# Nanobody edits at the surface of an acyl-CoA-binding protein

Target, an acyl-CoA-binding protein from Comamonadaceae: MSDLNTAFEAAKEAALNMSERPDNQTLLKLYGLYKQGAHGDNNEPKPGFTDFVASAKWNAWNQCKGMAQDDAKQQYIDMIQELL

Starting binder, a 126-residue nanobody: EVQLQASGGGLVQAGGSLRLSCAASGRTNFRLATAWFRQAPGKEREFVTAIDWIFGITSYTDSVKGRFTISRDNAKNTVYLEMNSLKPEDTAVYYCATQGFFEDGGVGSLEAYTYWGQGTQVTVSS

The site is mostly helical. It includes a largely nonpolar face formed by target A15, L16, L27, L30, Y31 and Y34, a loop from M18 to R21, and a stretch from T50 to K57 that presents F52 and V53. Initially, the binder's CDR1 lies along the loop, CDR2 reaches target N24 and F52, and CDR3 meets the nonpolar face and K57. Residues are numbered sequentially along each chain, without an antibody numbering scheme.

All structures and binding changes here are computed predictions, and none is measured. Each trial edits the baseline, meaning the best design so far, and is compared with it.

## CDR3 and the edge of CDR1

In trial 1, N29D is predicted to be neutral, and the baseline stays. Binder N29 hydrogen-bonds to the backbone of target M18, S19 and R21 and packs against E20 and R21. Aspartate, which lacks the amide's hydrogen-bond donor, only grazes target L16 and R21. The contacts do not explain why this loss costs so little.

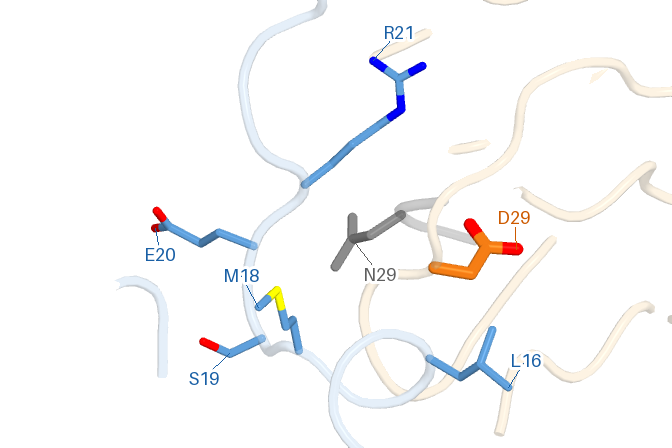
N29D near target M18, S19, E20 and R21, with the old side chain gray, the new one orange and target residues blue. Each close-up shows one of several predicted models, with close polar atoms joined by dashes; some don't hold up in repeat predictions, and the text doesn't count them.

Trial 2 combines N29K+F101K+F102P and is predicted to be strongly deleterious, so it is dropped. The variant has no reliable pose from which to read contacts. In the baseline, binder F101 rests on target L27, L30 and Y31, and binder F102 on target K12, L16 and Y34. A charge facing nonpolar residues and a proline constraining the loop are plausible liabilities, but no edit is isolated.

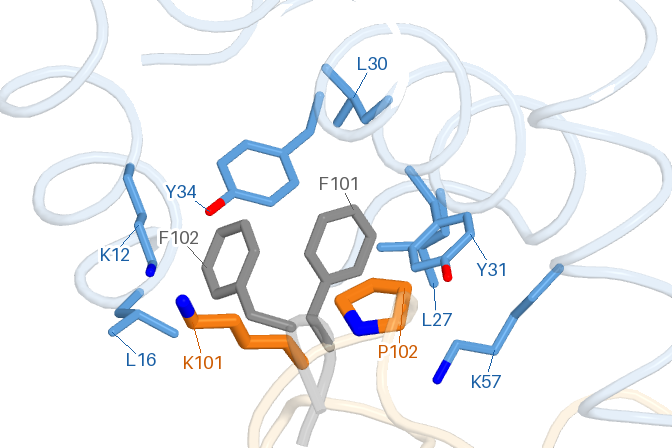
F101K and F102P, laid onto the earlier design's pose, near target L16, L27, L30, Y31 and Y34.

F101L+F102Y, in trial 3, is predicted to be beneficial and becomes the baseline. Binder L101 still packs on target L27 and Y31, gives up L30, and gains a backbone hydrogen bond to K57. Binder Y102 keeps its ring against target K12 and Y34, leaves L16, and hydrogen-bonds to Y76. The pair may succeed by retaining nonpolar packing while adding polar bonds, though their shares cannot be separated.

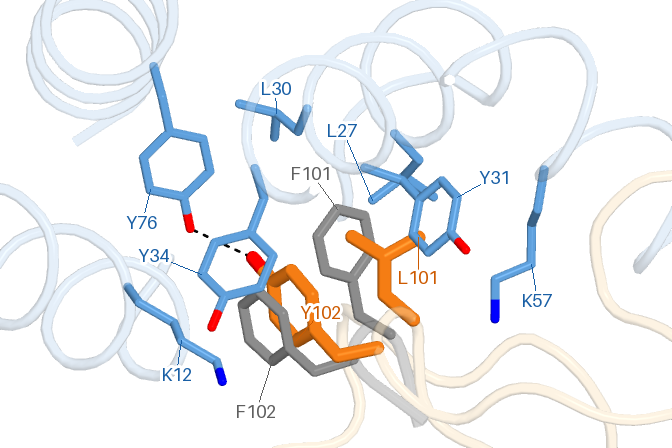
F101L and F102Y with target K12, L27, Y31, Y34, K57 and Y76.

Trial 4, R31N+D104Y, is predicted to be harmful and is not kept. Binder position 31 bonds to target R21 through its backbone with either side chain. The visible loss is at binder D104, whose carboxylate hydrogen-bonds to target Y31 and forms a salt bridge with K35, whereas tyrosine merely brushes Y31. Losing this charge pairing is the likelier cause.

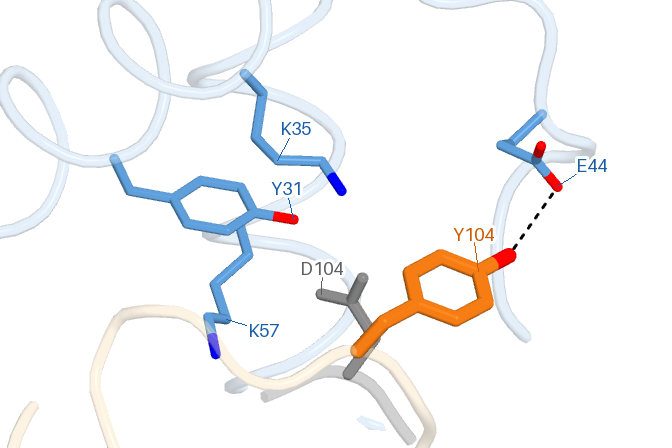
D104Y beside target Y31 and K35.

The single edit V107Y in trial 5 is predicted to be helpful and is carried forward. Binder V107 has no consistent target contact in the current baseline. Tyrosine packs on target D51 and V53 and makes a backbone hydrogen bond to D51. Nearby, binder Q99 gains a hydrogen bond to target K57, and binder D104 packs against target Y31. The larger ring probably spans a gap and helps seat CDR3.

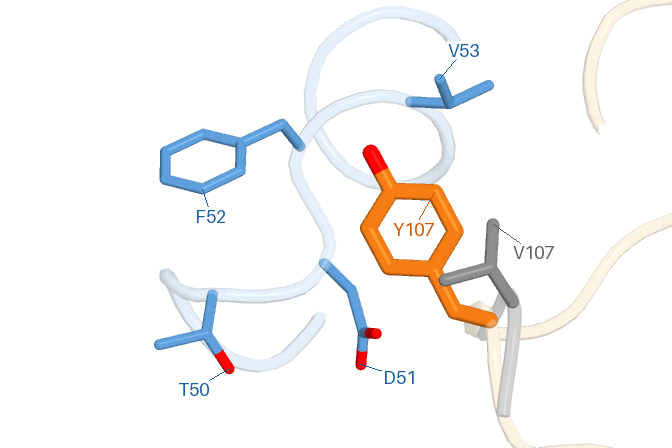
V107Y with target T50, D51, F52 and V53.

## The F52 and L16 flanks of the target site

For trial 6, L32V+F55R+I57R is predicted to be harmless, leaving the baseline unchanged. The shorter valine at binder position 32 keeps target V53 but no longer reaches K57. Binder R55 retains target F52 while losing V53 and A56, and binder R57 packs on F52 as isoleucine does. Arginine's long aliphatic stem can lie against a ring, which may explain the tolerance, and new packing by binder F30, I54 and Y102 may offset the losses.

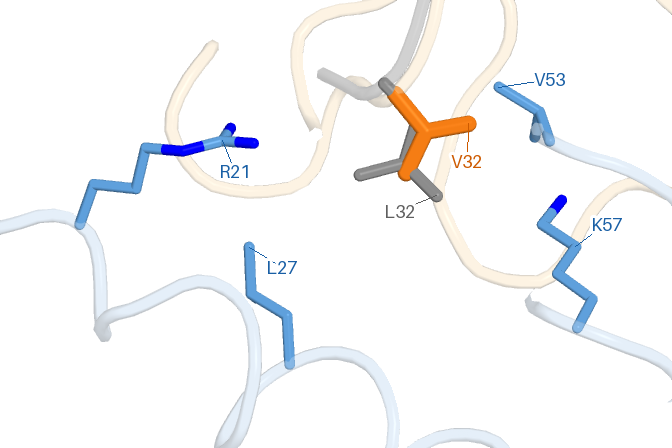
L32V near target V53 and K57.

R31I+I57R is predicted to be neutral in trial 7 and is not adopted. The backbone bond from binder position 31 to target R21 survives, as does the packing of binder position 57 on target F52. Neither contact seems to require the original side chain. Elsewhere, some packing on target V53 and K57 gives way to contacts with L28 and T50.

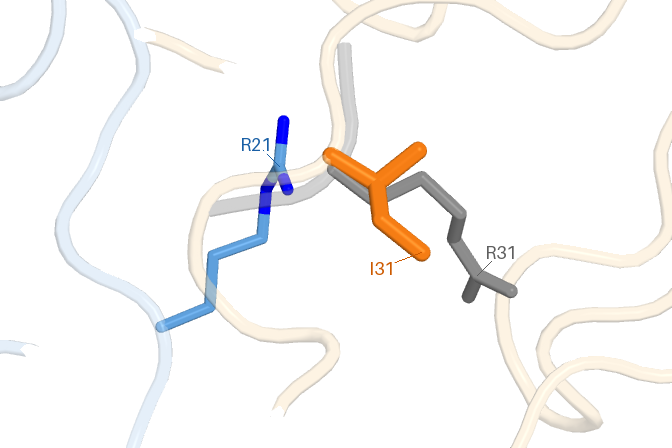
R31I beside target R21.

In trial 8, F30L+G105H+G106S is predicted to be very harmful and is discarded. Binder F30 touches target A15, M18, P22 and L27, while leucine touches A15 and L16. The binder's glycines only skim target A54 and D51, and their replacements make no lasting contact. However, binder Q99 loses its bond to target K57 and binder Y107 lets go of target D51, despite a new salt bridge from binder D104 to K57. The glycines may permit a CDR3 shape that larger residues disturb, although F30L is a confounding change.

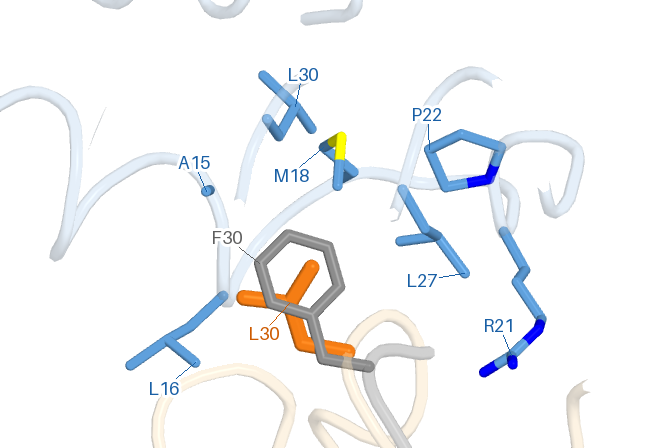
F30L among target A15, L16, M18, P22 and L27.

Trial 9 introduces R27V+F55Y, which is predicted to be strongly deleterious and is also set aside. In this baseline, binder R27 forms a salt bridge with target E13, hydrogen-bonds to N17 and packs on L16. Valine preserves only the packing. Binder Y55 keeps target F52 and A56 but loses V53, and the bond from binder Q99 to target K57 disappears. Removing arginine's polar contacts is a plausible cause, but the added hydroxyl at position 55 could also contribute.

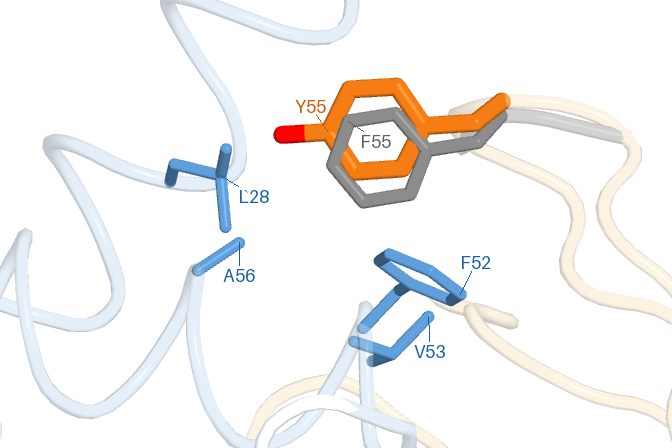
F55Y with target L28, F52, V53 and A56.

Tested alone in trial 10, I57R is predicted to be harmless, and the baseline again stands. Both side chains pack on target F52, with some rearrangement of neighboring contacts. Together with trials 6 and 7, this suggests that binder position 57 accepts a positive charge without profiting from it.

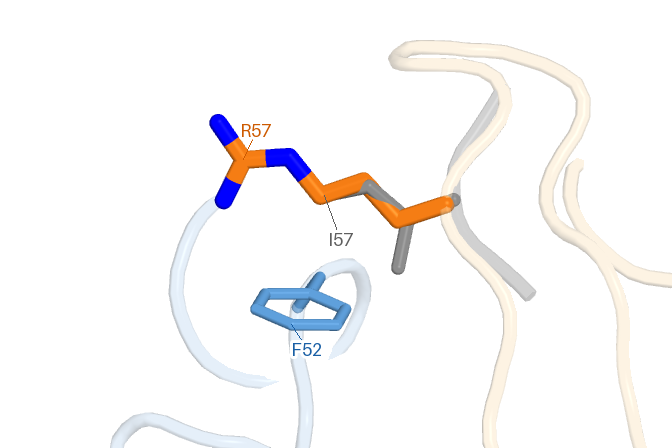
I57R against target F52.

## Around target K57, N24 and D51

L32E+I57M+Q99T, in trial 11, is predicted to be severely harmful and is rejected. No dependable pose emerges. In the baseline, binder L32 packs on target V53 and K57, binder I57 on target F52, and binder Q99 hydrogen-bonds to K57. Glutamate would bring charge to a nonpolar contact, and threonine may be too short to replace glutamine, but these explanations remain untested.

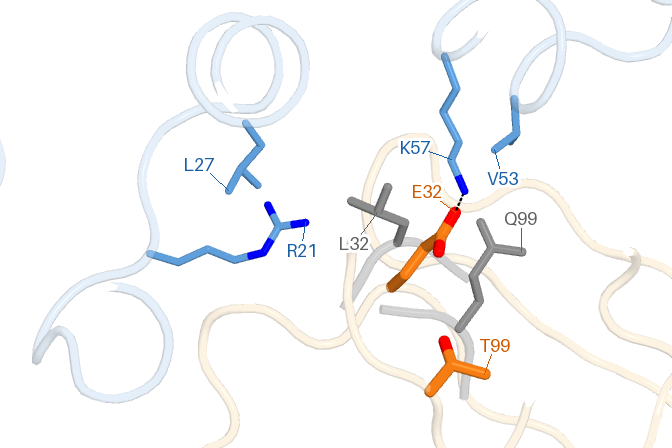
L32E and Q99T near target V53 and K57.

Trial 12, F30L+I54F+I57R, is predicted to be beneficial and supplies the new baseline. Binder L30 again trades target M18, P22 and L27 for L16 while keeping A15. Binder F54 retains the backbone bond and packing at target N24 and exchanges V53 for L28, a nonpolar partner suited to its ring. Binder R57 stays on target F52, and binder Y102 regains target L16.

Because I57R is neutral alone, the gain probably involves F30L, I54F or the combination. The result also shows that leucine can be accommodated at position 30, which points toward the glycine replacements as the problem in trial 8.

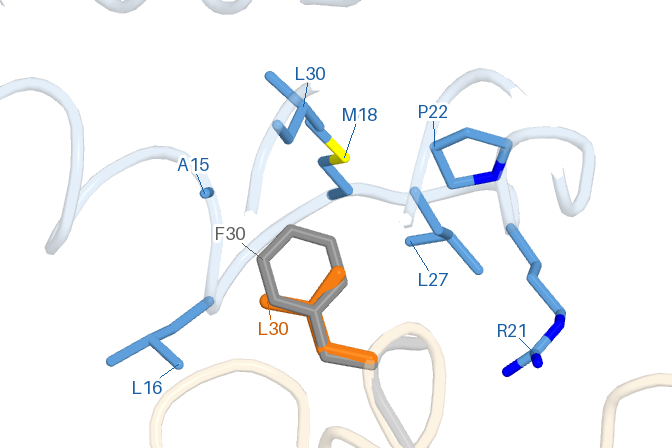
F30L with target A15, L16, M18, P22 and L27.

In trial 13, R31I+A33E+W53L is predicted to be highly deleterious and is not retained. Binder I31 keeps its backbone bond to target R21, as in trial 7. Binder A33 only grazes target V53, but glutamate there puts a negative charge close to target D51. Binder L53 loses the backbone bond that tryptophan makes to target R21, and binder N29 loses its bond to that residue's backbone. Charge repulsion and a loosened hold on the loop may both contribute.

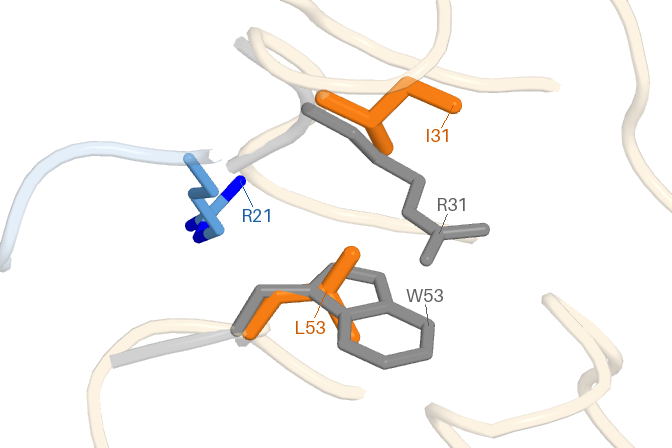
W53L and R31I beside target R21.

W53L+F54L+Y107V is predicted to be harmful in trial 14, so the baseline holds. Binder L53 keeps the backbone bond to target R21 this time, so leucine does not necessarily break it. Binder L54 has the same target partners as phenylalanine, N24 and L28. Binder V107 keeps target V53 and the backbone bond to D51 but stops packing on D51. Smaller side chains probably cover the same surface less fully, and undoing the edit from trial 5 may account for some of the loss.

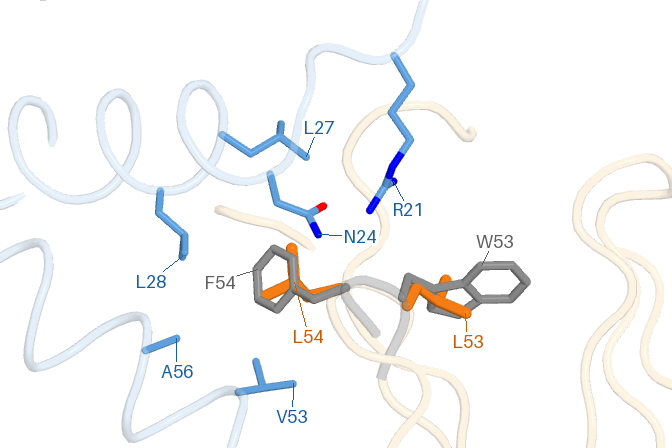
F54L and W53L near target R21, N24, L27 and L28.

Trial 15 makes L30R+Q99E+L101V, which is predicted to be very harmful and is dropped. Its placement on the target is too uncertain to assign contacts. Arginine would introduce charge where binder L30 meets target A15 and L16, and valine would shorten the reach of binder L101 toward target L27 and Y31. Glutamate at position 99 could in principle pair with target K57, but any such benefit fails to rescue the combination.

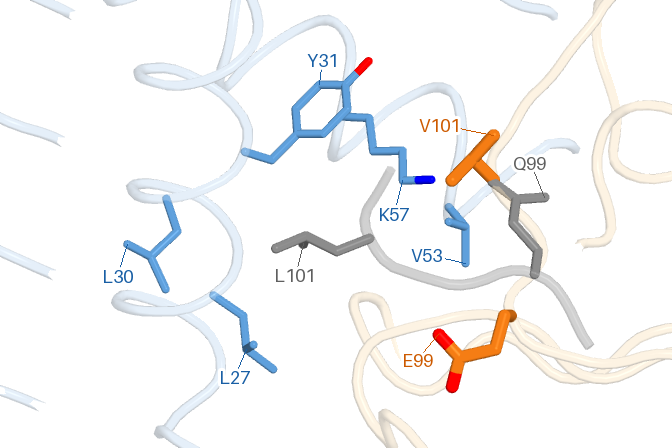
L101V and Q99E, laid onto the earlier design's pose, near target L27, Y31 and K57.

G106P, the only edit in trial 16, is predicted to be strongly deleterious and is not kept. Glycine lightly touches target D51 and A54, and proline only D51. The larger changes are remote: binder N29 and W53 each lose a hydrogen bond to target R21, and packing shifts around target V53 and K57. Proline probably forces a different CDR3 conformation that repositions the binder. With trial 8, this suggests that glycine matters here for loop geometry.

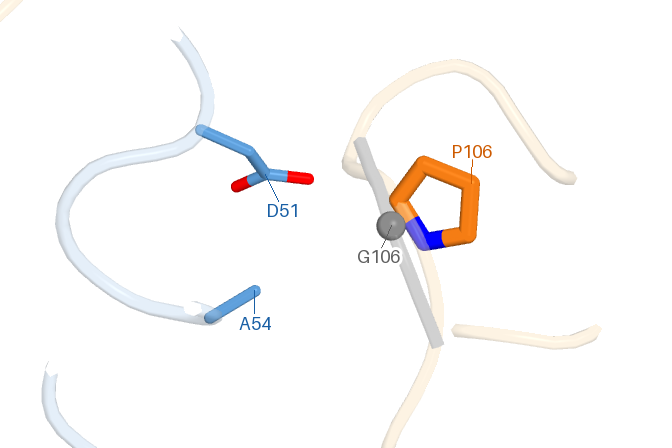
G106P beside target D51 and A54.

## The interface as a whole

The best design comes from trial 12 and carries F30L+I54F+I57R+F101L+F102Y+V107Y. Its interface is confidently modelled, and it is predicted to bind far better than the starting nanobody.

Final binder: EVQLQASGGGLVQAGGSLRLSCAASGRTNLRLATAWFRQAPGKEREFVTAIDWFFGRTSYTDSVKGRFTISRDNAKNTVYLEMNSLKPEDTAVYYCATQGLYEDGGYGSLEAYTYWGQGTQVTVSS

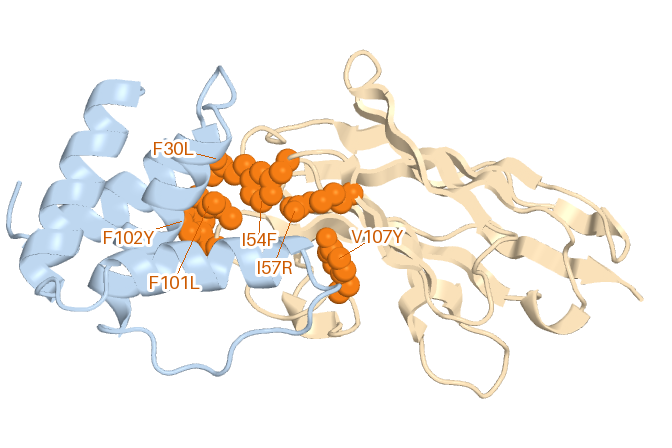
The whole final complex, with the target pale blue, the binder pale orange and the side chains that differ from the start as orange spheres.

The predictions favor a CDR3 that combines nonpolar packing with well-placed polar groups. Binder L101 covers target L27 and Y31, binder Y102 offers a ring to target Y34 and a hydroxyl to Y76, and binder D104 pairs with target K35 and Y31. Binder Q99 and the CDR3 backbone hold target K57. Tyrosine at binder position 107, against target D51 and V53, is the only improvement isolated to a single edit.

In the other loops, the favored designs keep binder R27 by target N17, a nonpolar residue at binder position 30 on target A15 and L16, tryptophan at 53, and an aromatic at 54 toward target L28. Binder positions 31 and 57 appear permissive, and 29 tolerates aspartate.

The clearest thing to avoid is proline in place of binder G106. Evidence from combined edits also argues against replacing the G105 and G106 pair, placing an acid at binder position 33 near target D51, removing the polar contacts of binder R27 or D104, and introducing charge at the nonpolar contacts of binder positions 30, 32 and 101.